The target is a DUF5659 domain-containing protein, possibly just one domain of it.

Target sequence: MNNKESKVIVTDKTQLIYLTSKGIKPNDVNRVGNQVQVTYNYDEYFKKANLDFMTDSQFKDYRMAEKTVEQLLRTTI

Starting antibody Fv, numbered sequentially along each chain: VH: QVQLVQSGAEVKKPGASVKVSCKASGYTSNFYFIHWVRQAPGQGLEWIGEFLILTPLTNYNEKFKSKATMTVDTSTNTAYMELSSLRSEDTAVYYCASEHLDDSSGALDYWGQGTLVTVSS VL: DIQMTQSPSSLSASVGDRVTITCSASSSISYVYWYQQKPGKAPKLLIYDTSKLASGVPSRFSGSGSGTDYTFTISSLQPEDIATYYCQQLYGNYLTFGQGTKVEIK

Predicted structure:
Amino acid sequence: MNNKESKVIVTDKTQLIYLTSKGIKPNDVNRVGNQVQVTYNYDEYFKKANLDFMTDSQFKDYRMAEKTVEQLLRTTI
Amino acid sequence: QVQLVQSGAEVKKPGASVKVSCKASGYTSNFYFIHWVRQAPGQGLEWIGEFLILTPLTNYNEKFKSKATMTVDTSTNTAYMELSSLRSEDTAVYYCASEHLDDSSGALDYWGQGTLVTVSS
Amino acid sequence: DIQMTQSPSSLSASVGDRVTITCSASSSISYVYWYQQKPGKAPKLLIYDTSKLASGVPSRFSGSGSGTDYTFTISSLQPEDIATYYCQQLYGNYLTFGQGTKVEIK
Repeated sequence: MNNKESKVIVTDKTQLIYLTSKGIKPNDVNRVGNQVQVTYNYDEYFKKANLDFMTDSQFKDYRMAEKTVEQLLRTTI
Repeated sequence: QVQLVQSGAEVKKPGASVKVSCKASGYTSNFYFIHWVRQAPGQGLEWIGEFLILTPLTNYNEKFKSKATMTVDTSTNTAYMELSSLRSEDTAVYYCASEHLDDSSGALDYWGQGTLVTVSS
Repeated sequence: DIQMTQSPSSLSASVGDRVTITCSASSSISYVYWYQQKPGKAPKLLIYDTSKLASGVPSRFSGSGSGTDYTFTISSLQPEDIATYYCQQLYGNYLTFGQGTKVEIK
């Protein structure tokens, strides 16, 4: 069933940066408590960019590297 | 190193407008807010609004929605705040400050040096 | 919408004294942030997430609290601590500062 608002919330930094690099325009930003939530239209442009993000091996490699660096920073202090 | 460098002091007459700039450098991503905060002489800190650089989306303090307009030029990493219809009570130091959402969410961890805007007739 | 009421508005203490500043929120919040501002300078973050020291901040500074009541403490006041201190909250889409506390040395 298509959601009649056809919107999606994104909170992941790497995903937000990727969507921005592809020219996908957000609707709004809100804070729920301390969490920042960015809302997008769930249209064909968003769907394609998001699919590319999820399947792109370069971004998979980037995301794995990002987690490794986060772990390294936590353990080296 | 993260730095916020603001434009120089301004002297304006009542009714004029002013545009203050805040050039950001040293950030590793566009996932941060720039906040604008003012401080009238001898007074406390007053939040004007926030601007999410990545998107660019804004949230304003309701008091300032008709006074301030925040924009960004992402090609130069420069945030701007324009103040319209200046009055003498708008005389203040205007700060930009950044909020990183990766680690210090909610905190204004880096501040510009401030821009004095003086409104006098 | 959440107001932060800071107390006291000013205080005077001797070097070595323990100094306590309180900040009360008009409704429950998750975290408070504390700033030091010296005359003619931009504010500097001291405490984030209620109790965590910002990088390079001396351990004599501390913070605590929850819900609506938050406390900032200088365990042993030093001459360089002359400043105005501000609490701040950012819960939801609205950031507010306390009114400030001016700290002086006797």

All structures and binding effects described here come from a prediction model, not from laboratory measurement.

## Design 1: heavy position 106

Heavy G106K ranks about the same as the starting design, which remains the template (the best design so far). The replacement puts a long, positive side chain in CDR-H3, but neither antibody is placed confidently on the target, so there are no contacts to interpret.

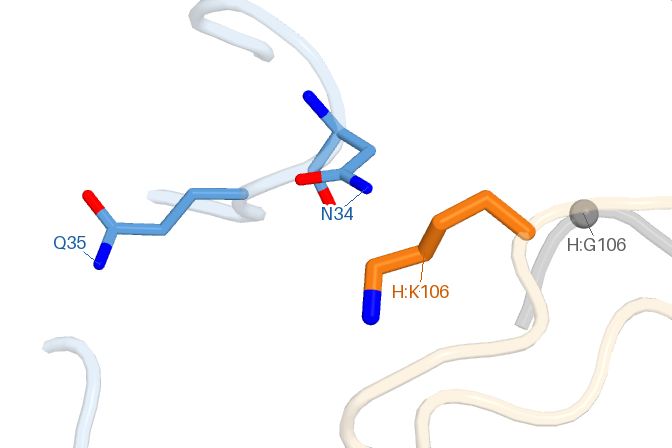
Heavy G106K near target Asn34 and Gln35, with old side chains gray, new ones orange and target residues blue. In every panel, a dashed line is a polar contact in that particular model; the text follows the consensus of the predictions, so the two can differ.

## Design 2: heavy 54 and light 93

Heavy L54I + light N93D underperforms the template in silico. One replacement moves a side-chain branch in CDR-H2, and the other adds negative charge to CDR-L3. With the binding mode still uncertain, the loss cannot be traced to either.

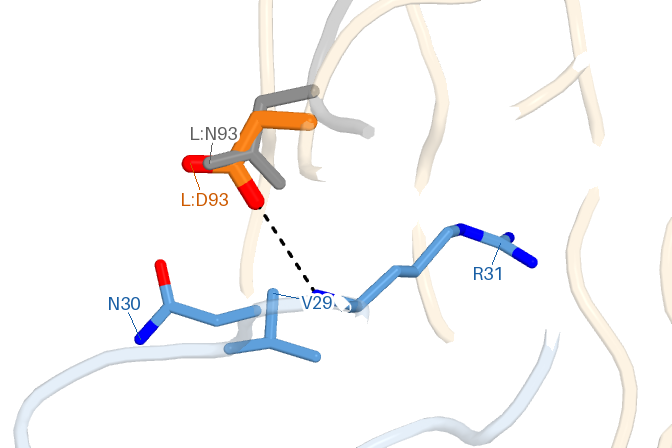
Light N93D with target Val29, Asn30 and Arg31.

## Design 3: light position 92

Light G92P leaves the ranking essentially unchanged. Proline restricts the backbone where glycine lets CDR-L3 flex, yet no reliable placement emerges.

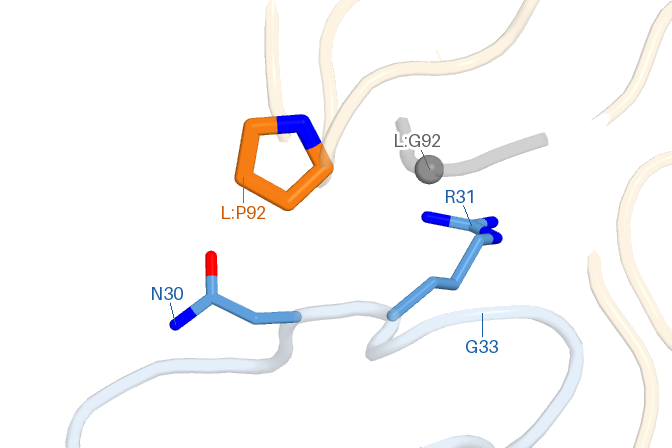
Light G92P with target Asn30, Arg31 and Gly33.

## Design 4: heavy position 105

With heavy S105Y, the design performs on a par with the template. Tyrosine offers CDR-H3 a broad packing surface, but the model still cannot settle on an orientation.

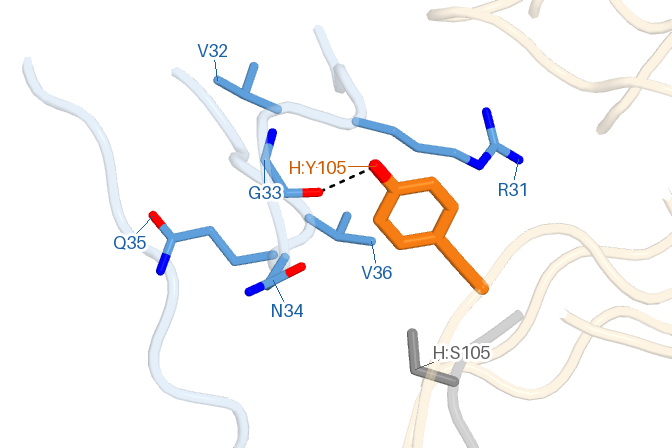
Heavy S105Y beside target Arg31 through Val36.

## Design 5: heavy position 58

Heavy T58A ranks better and becomes the template. The antibody now docks in a defined way, although heavy Ala58 makes no consistent contact with the target. The benefit is presumably indirect, perhaps through the shape of CDR-H2.

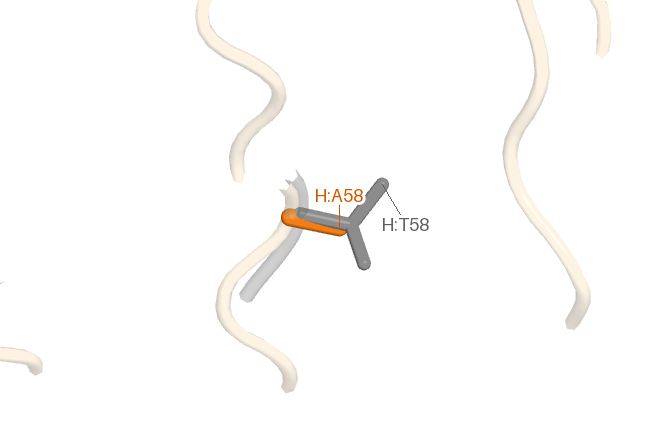
Heavy T58A, with no target residue close enough to draw.

## Design 6: light 91 and 92

Light Y91M + G92L is predicted to bind more weakly and is dropped. In the template, light Tyr91 rests against target Gly33, and light Gly92 forms a backbone-to-backbone hydrogen bond with it. Both interactions disappear: Met91 finds no regular partner, and Leu92 only grazes target Arg31.

Elsewhere, heavy Thr55 leaves target Val38, while heavy Ser105 and light Asp49 pick up target Asn34. This suggests a shifted fit that does not repay the loss at Gly33.

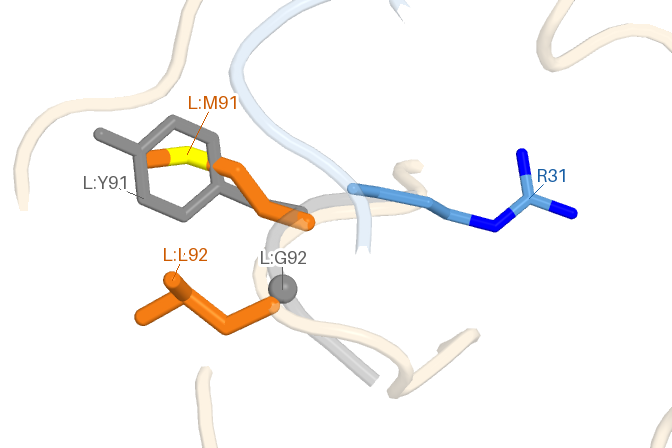
Light Y91M + G92L near target Arg31, with the old binder laid onto the new pose.

## Design 7: heavy 33 and 101

Heavy F33P + L101W ranks far worse, so the template stays. Heavy Phe33 in CDR-H1 lies against target Arg31 and Val36, and heavy Leu101 in CDR-H3 also covers Val36. After the replacements, the antibody has no dependable placement. Proline may strip away needed surface, or tryptophan may crowd the valine; the pair cannot be separated.

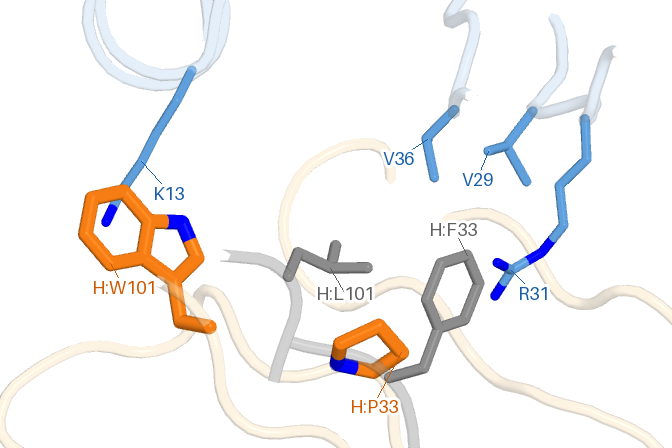
Heavy F33P + L101W laid onto the template's pose, with target Lys13, Val29, Arg31 and Val36.

## Design 8: heavy position 31

Heavy F31Y outperforms the template in silico and is carried forward. Either ring in CDR-H1 packs against Lys13 and Leu16 of a target helix, and the only other difference is that heavy Leu57 leaves target Asn27. The added hydroxyl might suit the polar surroundings of a lysine, but the contacts do not explain the gain.

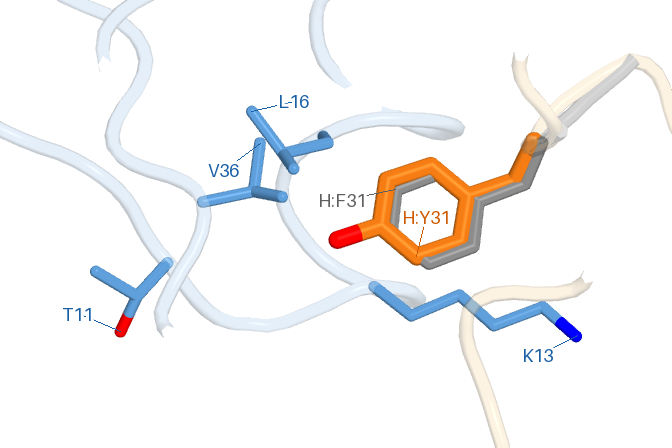
Heavy F31Y with target Thr11, Lys13, Leu16 and Val36.

## Design 9: heavy 105 and 106

Heavy S105Y + G106S ranks level with the template and is not kept. Heavy Ser105 hydrogen-bonds to the backbone of target Asn34, whereas Tyr105 has no lasting contact. Ser106 brushes Asn34, where glycine had no steady partner. The lost bond seems either dispensable or compensated.

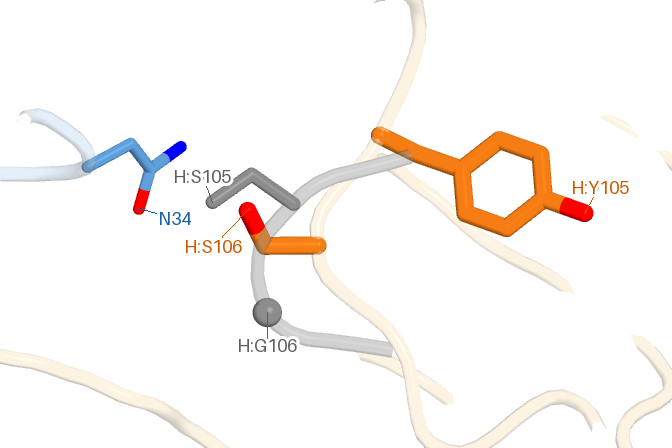
Heavy S105Y + G106S near target Asn34, with the old binder laid onto the new pose.

## Design 10: heavy 55 and light 90

Weaker binding is predicted for heavy T55S + light L90I, and the template stands. Heavy Thr55 touches target Pro26 and Val38, but serine, lacking the methyl group, keeps only Pro26. Light position 90 packs against target Arg31 with either side chain.

Heavy Phe33 and Leu52 gain packing on target Val29, evidently without making up the difference. The missing methyl is a plausible cause, though neither replacement is tested alone.

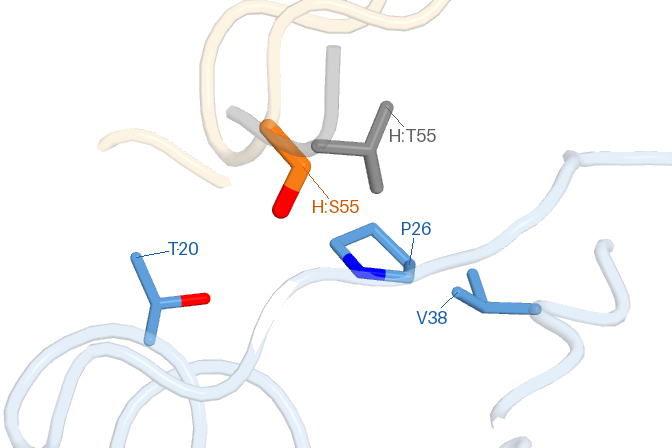
Heavy T55S with target Thr20, Pro26 and Val38.

## Design 11: heavy 52 and 57

Heavy L52A + L57V underperforms by a wide margin in silico and is discarded. In the template, heavy Leu57 lies along target Pro26, Asp28 and Val29, while heavy Leu52 just reaches Val29 and Val38. Shortening both leaves no trustworthy binding mode, possibly because CDR-H2 loses too much hydrophobic bulk against the target's strands.

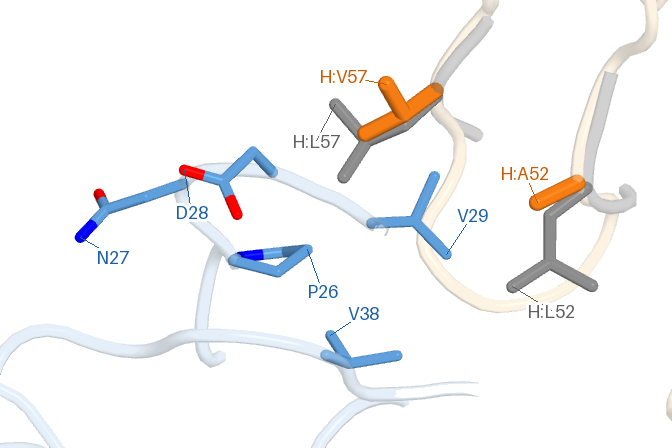
Heavy L52A + L57V laid onto the template's pose, with target Pro26 through Val29 and Val38.

## Design 12: heavy 31 and 52

Heavy Y31F + L52R ranks far worse, leaving the template in place. The defined pose is lost, along with heavy Tyr31's packing on target Lys13 and Leu16. Since Phe31 supports docking in design 5, suspicion falls mainly on heavy Arg52, which would bring a bulky charge next to target Val29 and Val38.

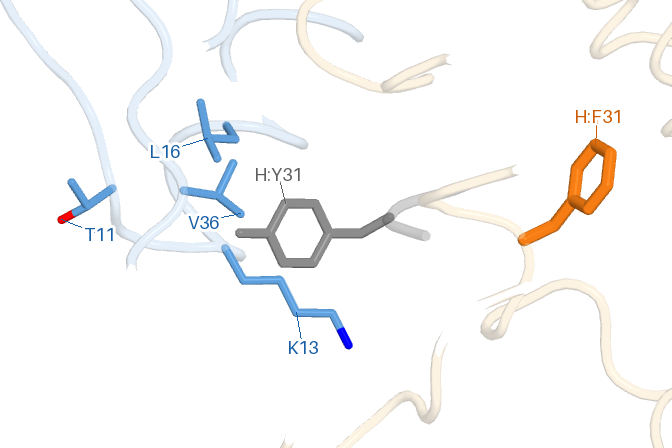
Heavy Y31F laid onto the template's pose, with target Thr11, Lys13, Leu16 and Val36.

## Design 13: heavy 34 and 106

Heavy I34M + G106K is predicted to bind more tightly and takes over as the template. Heavy position 34 in CDR-H1 has no consistent target contact before or after. Heavy Lys106 reaches the edge of target Arg31 and Asn34, which glycine did not. Heavy Leu57 regains target Asn27, while heavy Ser105 loses its bond to the Asn34 backbone.

G106K alone is neutral in design 1, so the gain may come from Met34, from the combination, or from lysine now acting within an established interface.

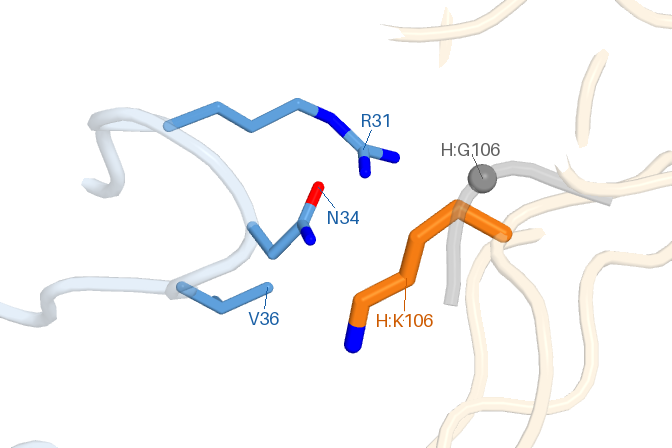
Heavy G106K with target Arg31, Asn34 and Val36.

## Design 14: light position 93

Light N93W ranks worse and is set aside. Light Asn93 hydrogen-bonds to target Asn30 and to the backbone of Arg31, whereas tryptophan merely leans on Asn30. This single replacement suggests that a small, well-placed amide serves the target strand better than a large ring.

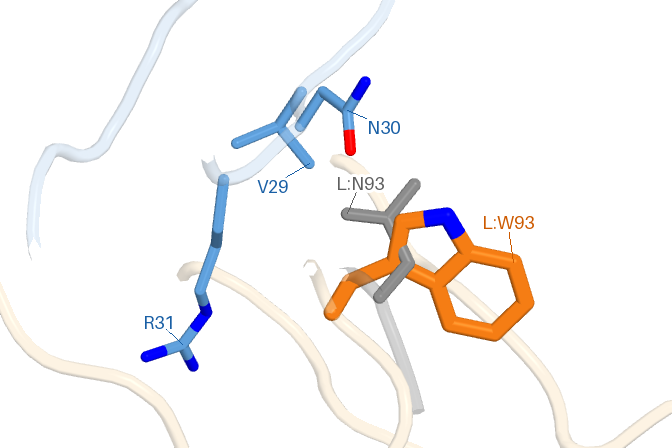
Light N93W with target Val29, Asn30 and Arg31.

## Design 15: heavy 29 and 103

In silico, heavy S29D + D103Y outperforms the template and succeeds it. Heavy Ser29 in CDR-H1 only skims target Lys13 and Ile17, but aspartate forms a salt bridge with Lys13. In CDR-H3, heavy Asp103 has no stable partner, while tyrosine packs against target Leu73. Charge pairing and added hydrophobic contact could each help, and their shares are unknown.

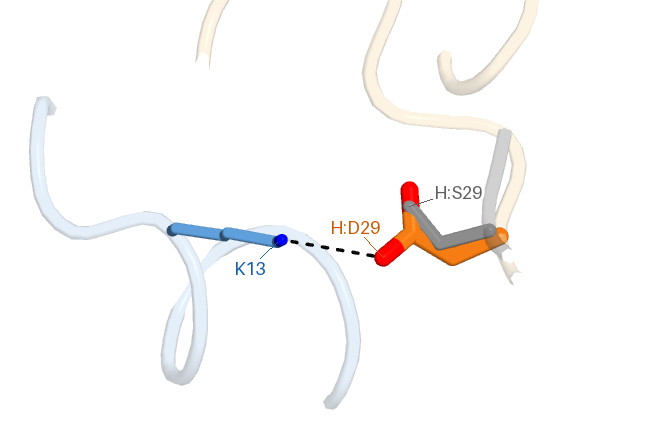
Heavy S29D with target Lys13, the old binder laid onto the new pose.

## Design 16: heavy 56 and 100

Heavy P56E + H100N ranks better and becomes the template. Neither position, in CDR-H2 and CDR-H3 respectively, holds a contact with the target before or after. Loop shape or overall charge may matter, but the contacts offer no explanation.

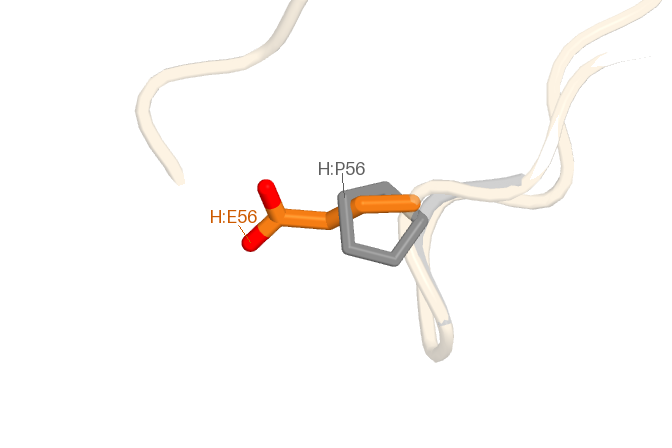
Heavy P56E, with no target residue near enough to show.

## Design 17: heavy 33 and 57

Heavy F33M + L57V is predicted to bind more weakly and is not adopted. Heavy Met33 keeps target Val36 but loses the ring's packing on Arg31. Heavy Val57 keeps target Pro26, Asp28 and Val29 but falls short of Asn27.

Heavy Tyr31 also leaves target Leu16, and heavy Asn59 loses its hydrogen bond to the Val29 backbone, while light Asn93 gains packing on target Asn30. The interface appears to loosen. Its survival with Val57 hints that L52A contributes to the collapse in design 11, although the templates differ.

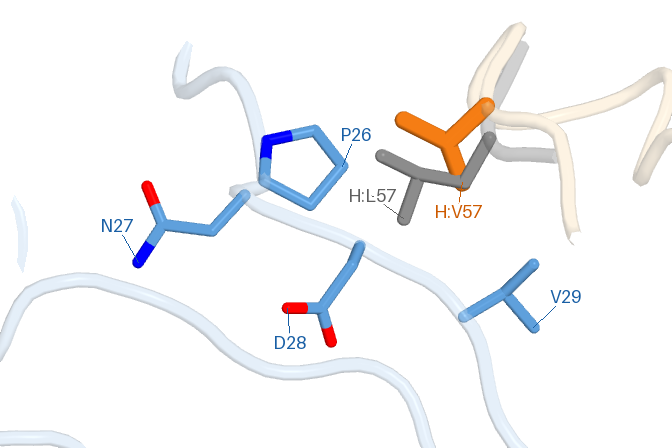
Heavy L57V with target Pro26 through Val29, the old binder laid onto the new pose.

## The overall best design

Design 16 ranks far better than the start and has a confidently predicted interface. It carries heavy S29D + F31Y + I34M + P56E + T58A + H100N + D103Y + G106K, with the light chain unchanged.

Final sequence: VH: QVQLVQSGAEVKKPGASVKVSCKASGYTDNYYFMHWVRQAPGQGLEWIGEFLILTELANYNEKFKSKATMTVDTSTNTAYMELSSLRSEDTAVYYCASENLDYSSKALDYWGQGTLVTVSS VL: DIQMTQSPSSLSASVGDRVTITCSASSSISYVYWYQQKPGKAPKLLIYDTSKLASGVPSRFSGSGSGTDYTFTISSLQPEDIATYYCQQLYGNYLTFGQGTKVEIK

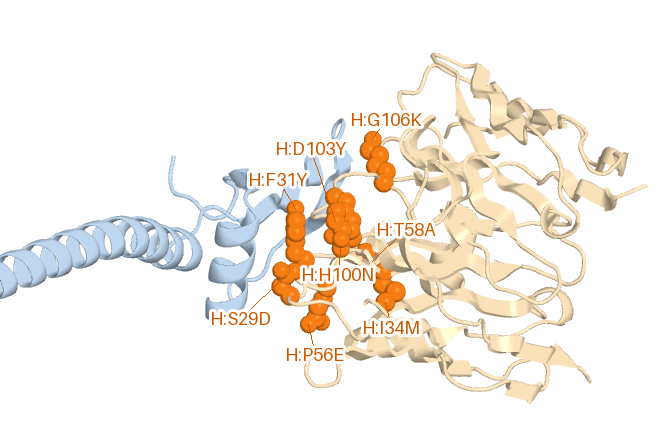
The final complex, with the target pale blue, the binder pale orange and side chains that differ from the start as orange spheres.

## What this target wants

The predictions favor acidic partners for the target's Lys13 and Arg31, backed by hydrophobic packing. Heavy Asp29 and Asp102 form salt bridges with Lys13, and heavy Tyr31 covers Lys13 and Leu16. Heavy Glu50 and Glu99 pair with Arg31, which is flanked by heavy Phe33 and light Leu90. Of these acids, only Asp29 is probed by a replacement.

Nonpolar surfaces are matched with nonpolar groups. Heavy Leu54 meets target Leu16, Ile17 and Thr20; heavy Thr55 meets Pro26; heavy Leu57 spans Pro26 through Val29; and heavy Phe33 and Leu101 share Val36. Heavy Tyr103's contact with target Leu73 is not evident in the final model, so it is less certain.

Along the target's strand and adjoining loop, the predictions favor hydrogen-bonding side chains. Heavy Asn59 engages the Val29 backbone, light Asn93 engages Asn30 and the Arg31 backbone, and heavy Lys106 engages the Gly33 backbone and Asn34.

The predictions argue against tryptophan at light 93. With less certainty, because these replacements come in pairs, they also disfavor shrinking heavy 52, 55 or 57, putting arginine at heavy 52, removing the ring at heavy 33, enlarging heavy 101, and replacing light Tyr91 and Gly92. Positions without direct contact still deserve attention, since heavy T58A and P56E + H100N both improve the predicted ranking.